# Side-chain changes in a minibinder against a lipocalin-like protein

The target is a lipocalin-like domain-containing protein from Bacteroidota, possibly shown here as a single domain. Its site combines strands rich in aromatic side chains with a neighboring loop that is partly hydrophobic and partly polar.

Target sequence: MRSYFYILLLLPFFACRPQAPVERLLGAWKVDSTYTYYNGFSYTQREEGSDWATYVYEPDGIMKEIKYGSFQSYFFDWQGKDTIALRSTQGGDKLYFQVLSLDPQTLVLKRSRSPIFSGNNQERYEIRFLSRTDVPEADLVPFSDPRH

Starting binder: WRERREKRRQMREMLERMKRMFREDMEEAKREAASGSSKSKEQLRRQEEEFEEFMQRFMQGFLRQLRQ

The two are predicted to dock like this:
Amino acid sequence: MRSYFYILLLLPFFACRPQAPVERLLGAWKVDSTYTYYNGFSYTQREEGSDWATYVYEPDGIMKEIKYGSFQSYFFDWQGKDTIALRSTQGGDKLYFQVLSLDPQTLVLKRSRSPIFSGNNQERYEIRFLSRTDVPEADLVPFSDPRH
Amino acid sequence: WRERREKRRQMREMLERMKRMFREDMEEAKREAASGSSKSKEQLRRQEEEFEEFMQRFMQGFLRQLRQ
């Protein structure tokens, strides 16, 4: 009887596991700024006003990109230690994002871009800085044409 | 003020360096295409248009940052 009681006391402690990185990713993230790099030059653009975008990572493996008047869905998958693969639910090739930072309030994603011309002298990438936010209100029409 | 003039001069010099870099990269891409690329003429035209559009957006973002 005492050993059974000790087993019950240990079960809650054993169930307290560190959160997996993909679990910390779940929820909504607002894009705050984008850093753009090309061959030694760079600039940062803040995302303000109606030009916002929100990324919503759902437990079912769907990521929704929500913008003013538009909505796109991607299958997402965490690969290795720091990579998110995306593929549009409408098909196409996978996109890969490197997770540079993932804290409770901050997400930083890097996307290396393919050269526009063939050759090794073109280095370009983007880094997006996101912050935790609420899911945008459902009265936004996610399938509306953004041109209105 | 002299500090504002020096800043404008430095901004112009950096912008000119960036324009030269984009020009040189475009010329390199054209040389690679001329050296027997397997891409069609239409593919090459689309790549040039894509690079010009990227260059324009990049320069606009860069200039916006300098004016902050």

The 68-residue binder started with two helices against this site. Its methionines and phenylalanines covered the target's Y38, F41 and Y43, while residues including A29, Q47 and F51 met the target loop around I116 and F117. All structures and binding effects here come from calculation, not experiment. Each variant was built on, and compared with, the best design so far, called the reference.

## Q47E

Q47E, in the binder's second helix, outperformed the starting design in silico. The glutamine had rested on target F117 and hydrogen-bonded to the backbone of I116. Glutamate stayed on F117 but bonded to S118 instead. Binder K39 also gained a bond to the S118 backbone, while binder E32 lost its bond to that serine. A carboxylate is a good hydrogen-bond acceptor, which may suit this part of the loop. The variant became the reference.

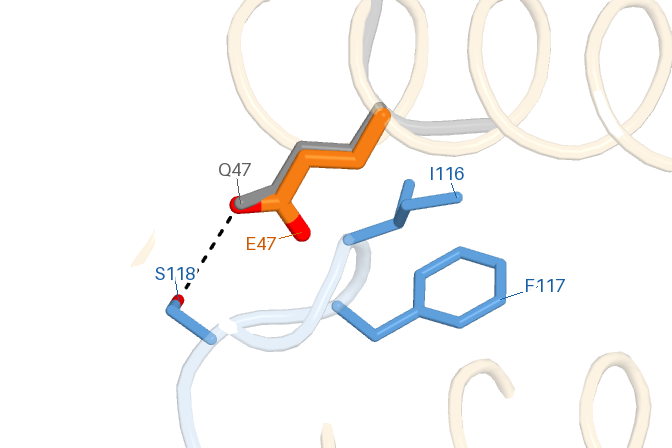
Q47E beside target I116, F117 and S118, with the old side chain gray, the new one orange and target residues blue. The close-ups each come from a single predicted structure, whose polar contacts are dashed; the text counts only contacts that most of the models share.

## D25K, E28D and E48D

Together, D25K, E28D and E48D made a poorer predicted binder. In the first helix, D25 had hydrogen-bonded to target Y38 and N39; lysine, whose amine cannot accept such bonds, lay against F117 instead. D28 reached target F117 and S118, and D48 had no consistent contact. The binder shifted, pulling its F22 off target Y38. Losing the aspartate is a plausible cause, though it was not tested alone.

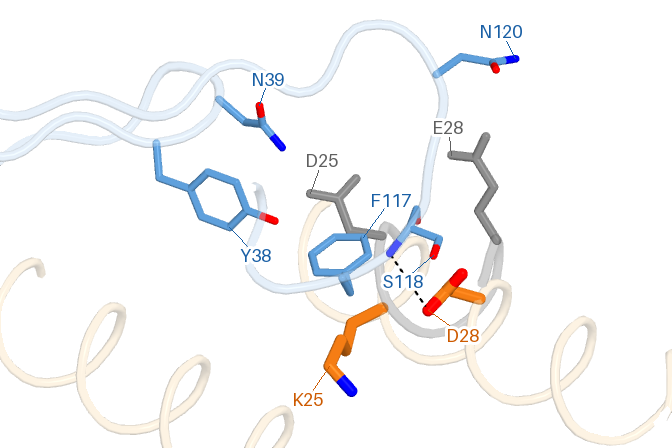
D25K and E28D with target Y38, N39, F117, S118 and N120.

## M26F, E28S and F58Y

The predicted effect of M26F, E28S and F58Y was strongly negative. In the reference, binder M26 lay on target F117, E28 grazed N120, and F58 in the second helix covered T36, Y37, Y38, F41, S42 and Y43. The variant could not be placed reliably. An added hydroxyl might fit poorly in the close surroundings of position 58, but the other changes could also be responsible.

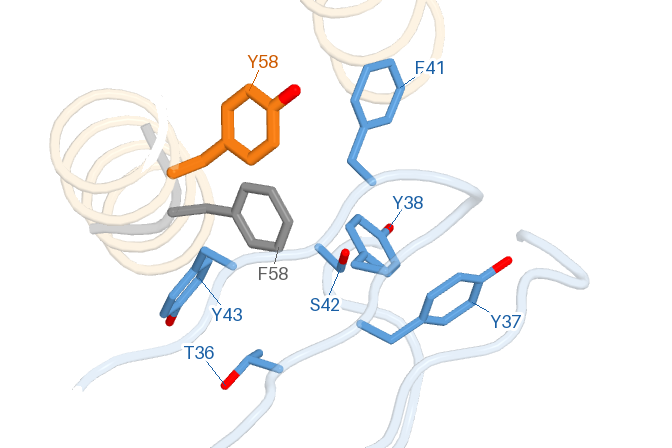
F58Y among target T36, Y37, Y38, F41, S42 and Y43.

## F22W, E48I and F62I

Combining F22W, E48I and F62I gave a much poorer predicted binder. F22 had packed against target Y38, whereas the bulkier W22 bonded to it through the backbone. I62 settled on target Y43, and I48 found no lasting partner. The binder moved, and its K39 and E47 lost their bonds to target S118. A new salt bridge from binder E50 to target R113 apparently did not compensate.

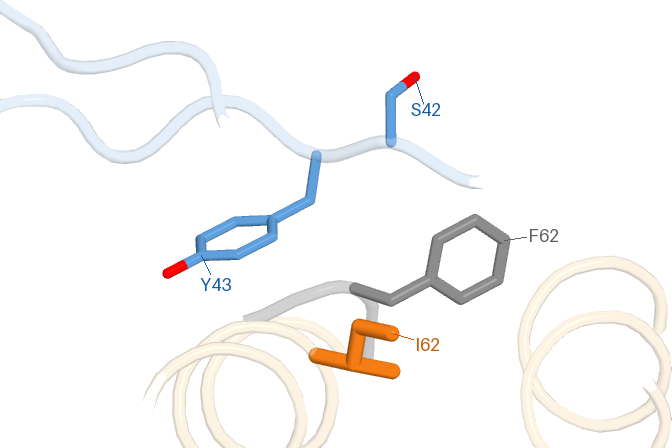
F62I next to target S42 and Y43.

## M18L, M26K and R57N

The variant with M18L, M26K and R57N was a better predicted binder. In the first helix, L18 reached target Y38 as well as the F41 that methionine had touched. K26 kept the contact with target F117, as lysine's long aliphatic stem allows, and position 57 still only skimmed Y43. Binder D25 gained hydrogen bonds to target N120, and E28 packed against it. Leucine may fill the space by the aromatic rings better, but the credit cannot be divided. All three changes joined Q47E in the reference.

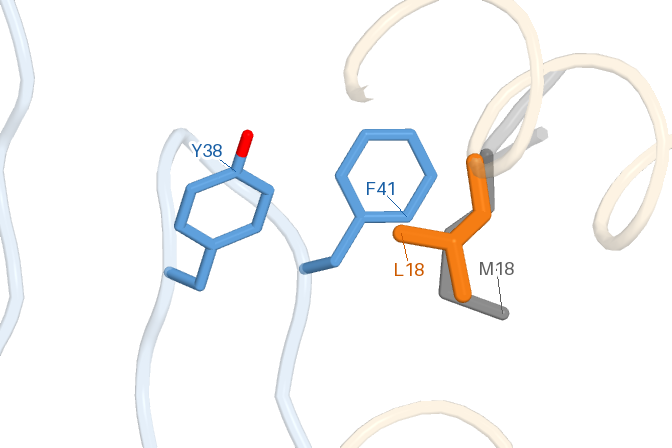
M18L with target Y38 and F41.

## E47D

E47D underperformed the reference in silico. Glutamate had bonded to the side chain and backbone of target S118, while aspartate kept only the packing on F117. Binder K39 also lost its bond to the S118 backbone. Since the charge was unchanged, the likely problem was reach: aspartate is one methylene shorter.

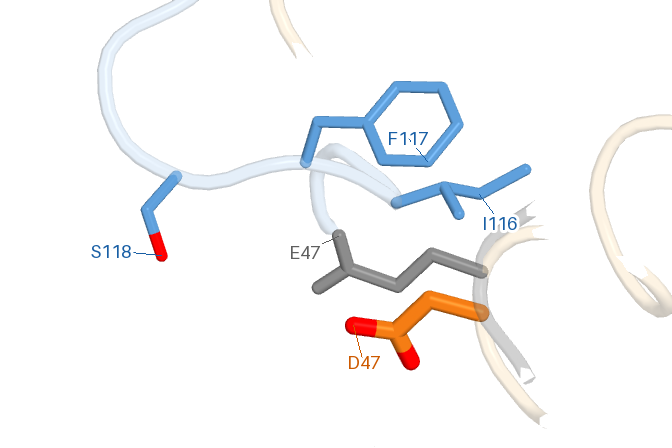
E47D beside target I116, F117 and S118.

## E47L, E50D and F58R

E47L, E50D and F58R were predicted to be very harmful as a set. No trustworthy complex emerged, so any explanation rests on the old contacts. Leucine could not reproduce E47's side-chain bonds to target S118, aspartate shortened the residue lying on I116, and arginine put a charge where F58 had met aromatic rings. Any of these could have contributed.

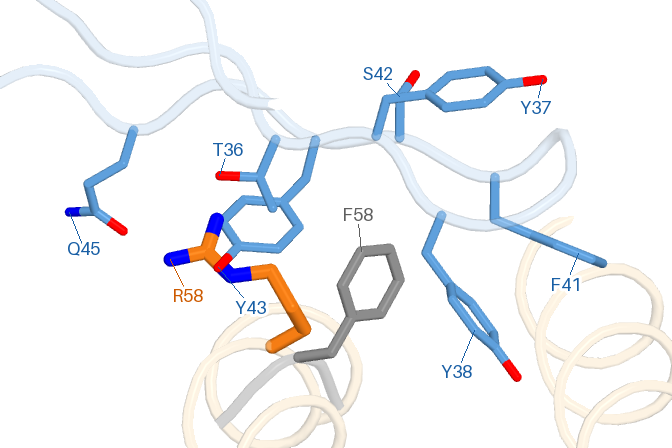
F58R with target T36, Y37, Y38, F41, S42, Y43 and Q45, the variant laid onto the earlier design's pose.

## E32I

E32I, in the first helix, was predicted to be harmless, performing about as well as the reference. Glutamate had only brushed target G119 and N120, and isoleucine packed against them. That extra contact brought no clear benefit, perhaps because glycine and asparagine offer little hydrophobic surface. The change was not kept.

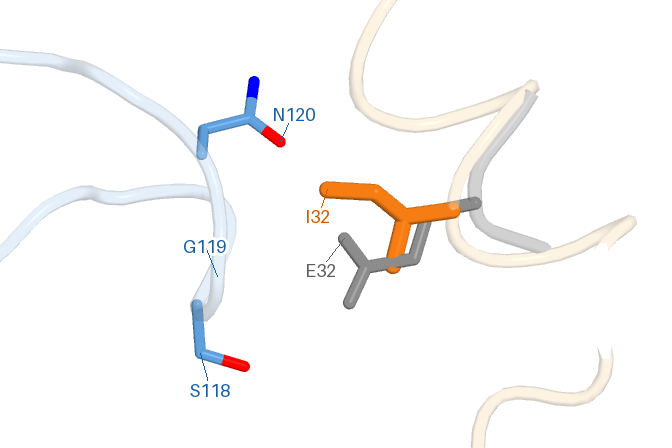
E32I near target S118, G119 and N120.

## M14E, E28D and F62M

With M14E, E28D and F62M, the binder underperformed badly in silico. E14 brought a carboxylate against target F41, while position 62 left that ring for Y43. The shorter D28 lost E28's bond to the backbone of target N121 and scarcely reached N120. Poorer hydrophobic cover for F41 and a looser hold on the loop are both possible explanations.

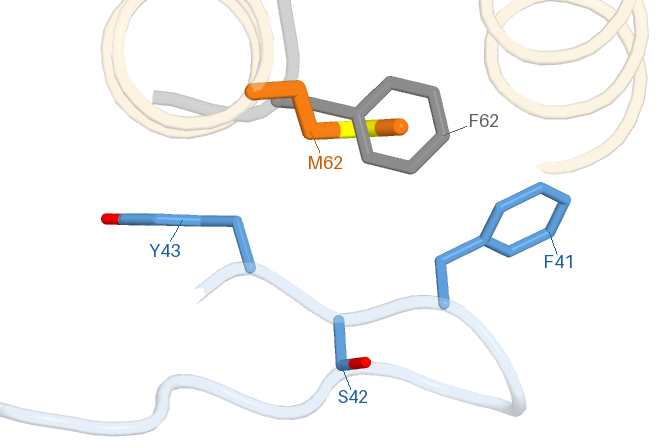
F62M with target F41, S42 and Y43.

## E28Q, A29R and F54Y

For E28Q, A29R and F54Y, the predicted effect was large and negative. Q28 lost the bond to the target's N121 backbone. R29 still lay on target F117, and Y54 kept the phenylalanine's partners, Y38, I116 and R124. Elsewhere, binder L18 left target Y38, and D25 lost bonds to N120 and Q122. The larger side chains may have disturbed the fit, though their own contacts do not show it.

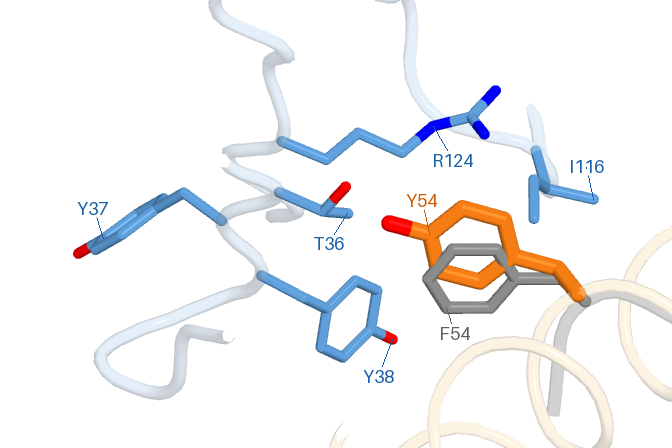
F54Y among target T36, Y37, Y38, I116 and R124.

## M21F

M21F was predicted to be harmful. This first-helix methionine had fitted against target Y38, N39 and F41, and phenylalanine kept the latter two but lost Y38. A flexible chain probably follows this surface better than a rigid ring, even though the target is aromatic here.

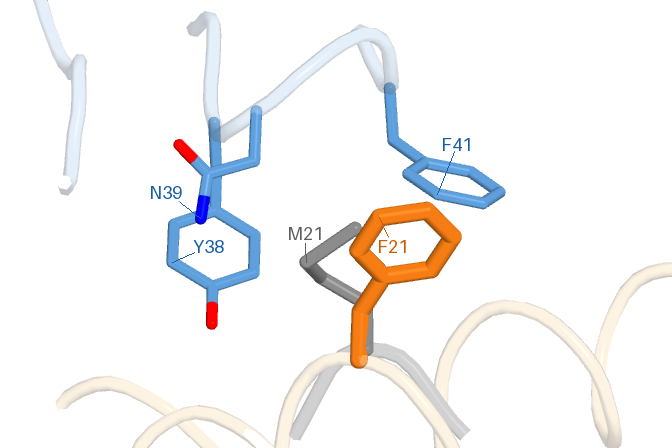
M21F against target Y38, N39 and F41.

## F58H

F58H alone produced a far poorer predicted binder. Phenylalanine had nestled among target T36, Y38, F41 and Y43, and with histidine the binding arrangement could no longer be predicted with confidence. Histidine is also aromatic, but smaller and more polar, so this patch appears to need a large nonpolar ring. That reading also fits the earlier variants carrying tyrosine or arginine here.

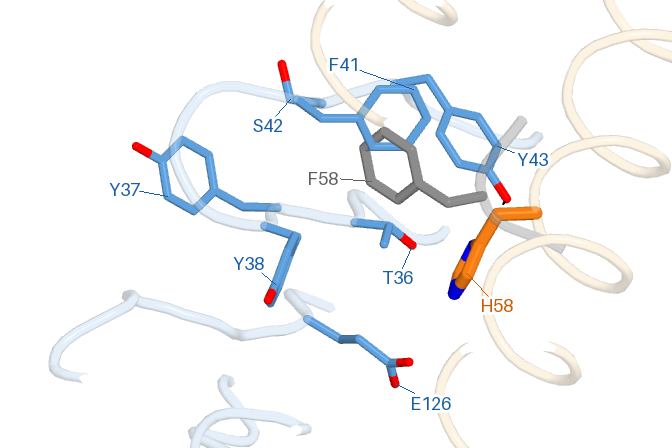
F58H with target T36, Y37, Y38, F41, S42, Y43 and E126.

## K39S, E50Q and N57G

The combination of K39S, E50Q and N57G fell far below the reference in silico. From the loop between the binder's helices, K39 had hydrogen-bonded to target S118, which the short serine hardly reached. Q50 drew back from target I116, and G57 remained marginal to Y43. Glycine also tends to destabilize helices, so both lost contacts and a less stable fold may have mattered.

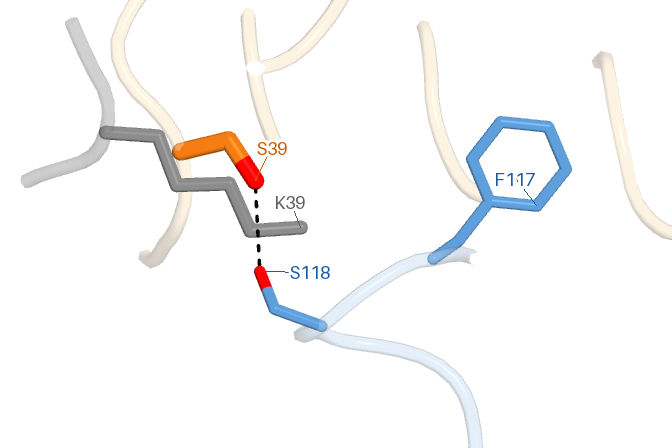
K39S near target F117 and S118.

## E47R

E47R had a strongly negative predicted effect, and no dependable binding pose was found. Glutamate had lain on target F117 and accepted hydrogen bonds from S118. Arginine is longer, positively charged and a donor, so it is unlikely to fill that role. Together with the glutamine and aspartate results, this suggests that both charge and length matter here.

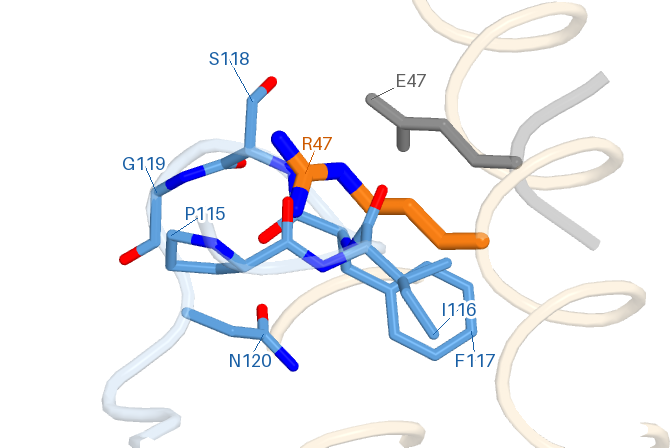
E47R with target P115, I116, F117, S118, G119 and N120, the variant laid onto the earlier design's pose.

## K39F, F58S and F62L

K39F, F58S and F62L were together predicted to be highly harmful, leaving the binder's placement uncertain. They removed the amine that bonded to target S118, the ring among the strand aromatics, and the ring on F41. Given the F58H result, the small polar serine may have been enough, but it was not isolated.

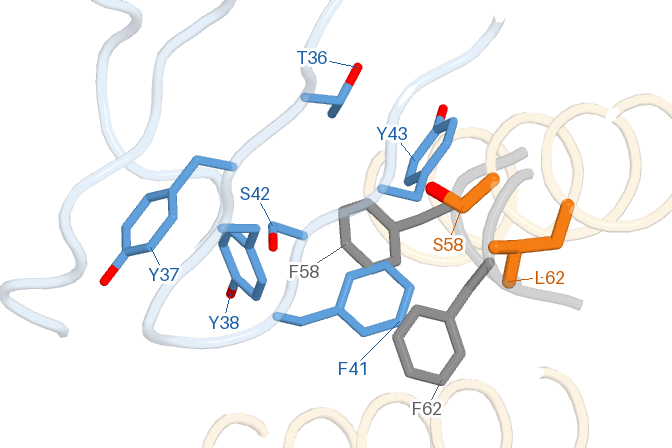
F58S and F62L with target T36, Y37, Y38, F41, S42 and Y43.

## K26L, K39Q and G61N

The variant carrying K26L, K39Q and G61N underperformed in silico. L26 stayed on target F117, and N61 packed against Y43, which glycine had scarcely met. Q39, however, lost the lysine's hold on target S118, and binder E28 lost its bond to N121. Weaker bonding to the loop may have outweighed the added packing.

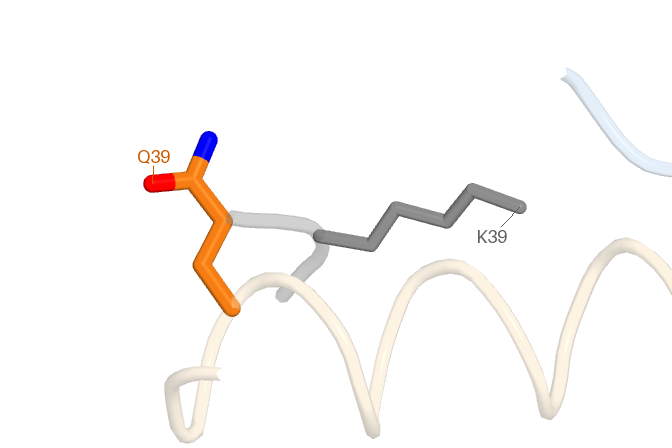
K39Q, with the old binder laid onto the new pose and no target residue close enough to be drawn.

## The resulting design

The best design overall carried Q47E, M18L, M26K and R57N. It was a much better predicted binder than the start, with a confidently modelled interface.

Final binder: WRERREKRRQMREMLERLKRMFREDKEEAKREAASGSSKSKEQLRREEEEFEEFMQNFMQGFLRQLRQ

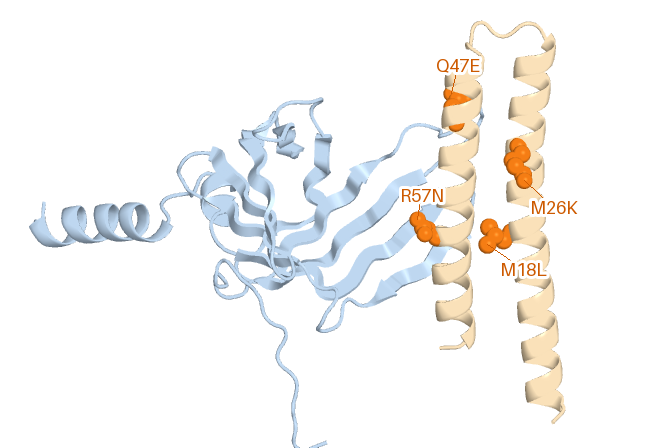
The whole final complex, with the target pale blue, the binder pale orange and side chains that differ from the start as orange spheres.

## What this target wants from a binder

On the strands, the predictions favor nonpolar cover for target Y38, F41 and Y43. The clearest preferences were phenylalanine at binder position 58 and flexible methionine at 21. Binder L18, F22 and F62 completed that patch, while F51 and F54 bridged target Y38 and I116, although none of these was tested alone.

At the loop, the predictions favor packing on target F117 combined with polar side chains long enough to bond nearby. Glutamate at binder position 47 was the best-supported choice for target S118. Binder K39 also held S118, and D25 and E28 engaged target N120, N121 and Q122, but the evidence for these came only from combined changes.

The predictions argue against a polar residue at binder position 58, a rigid ring at 21, and a shorter or positive side chain at 47. Extra hydrophobic contact from position 32 brought no predicted gain, and new contacts generally did not offset the loss of established ones.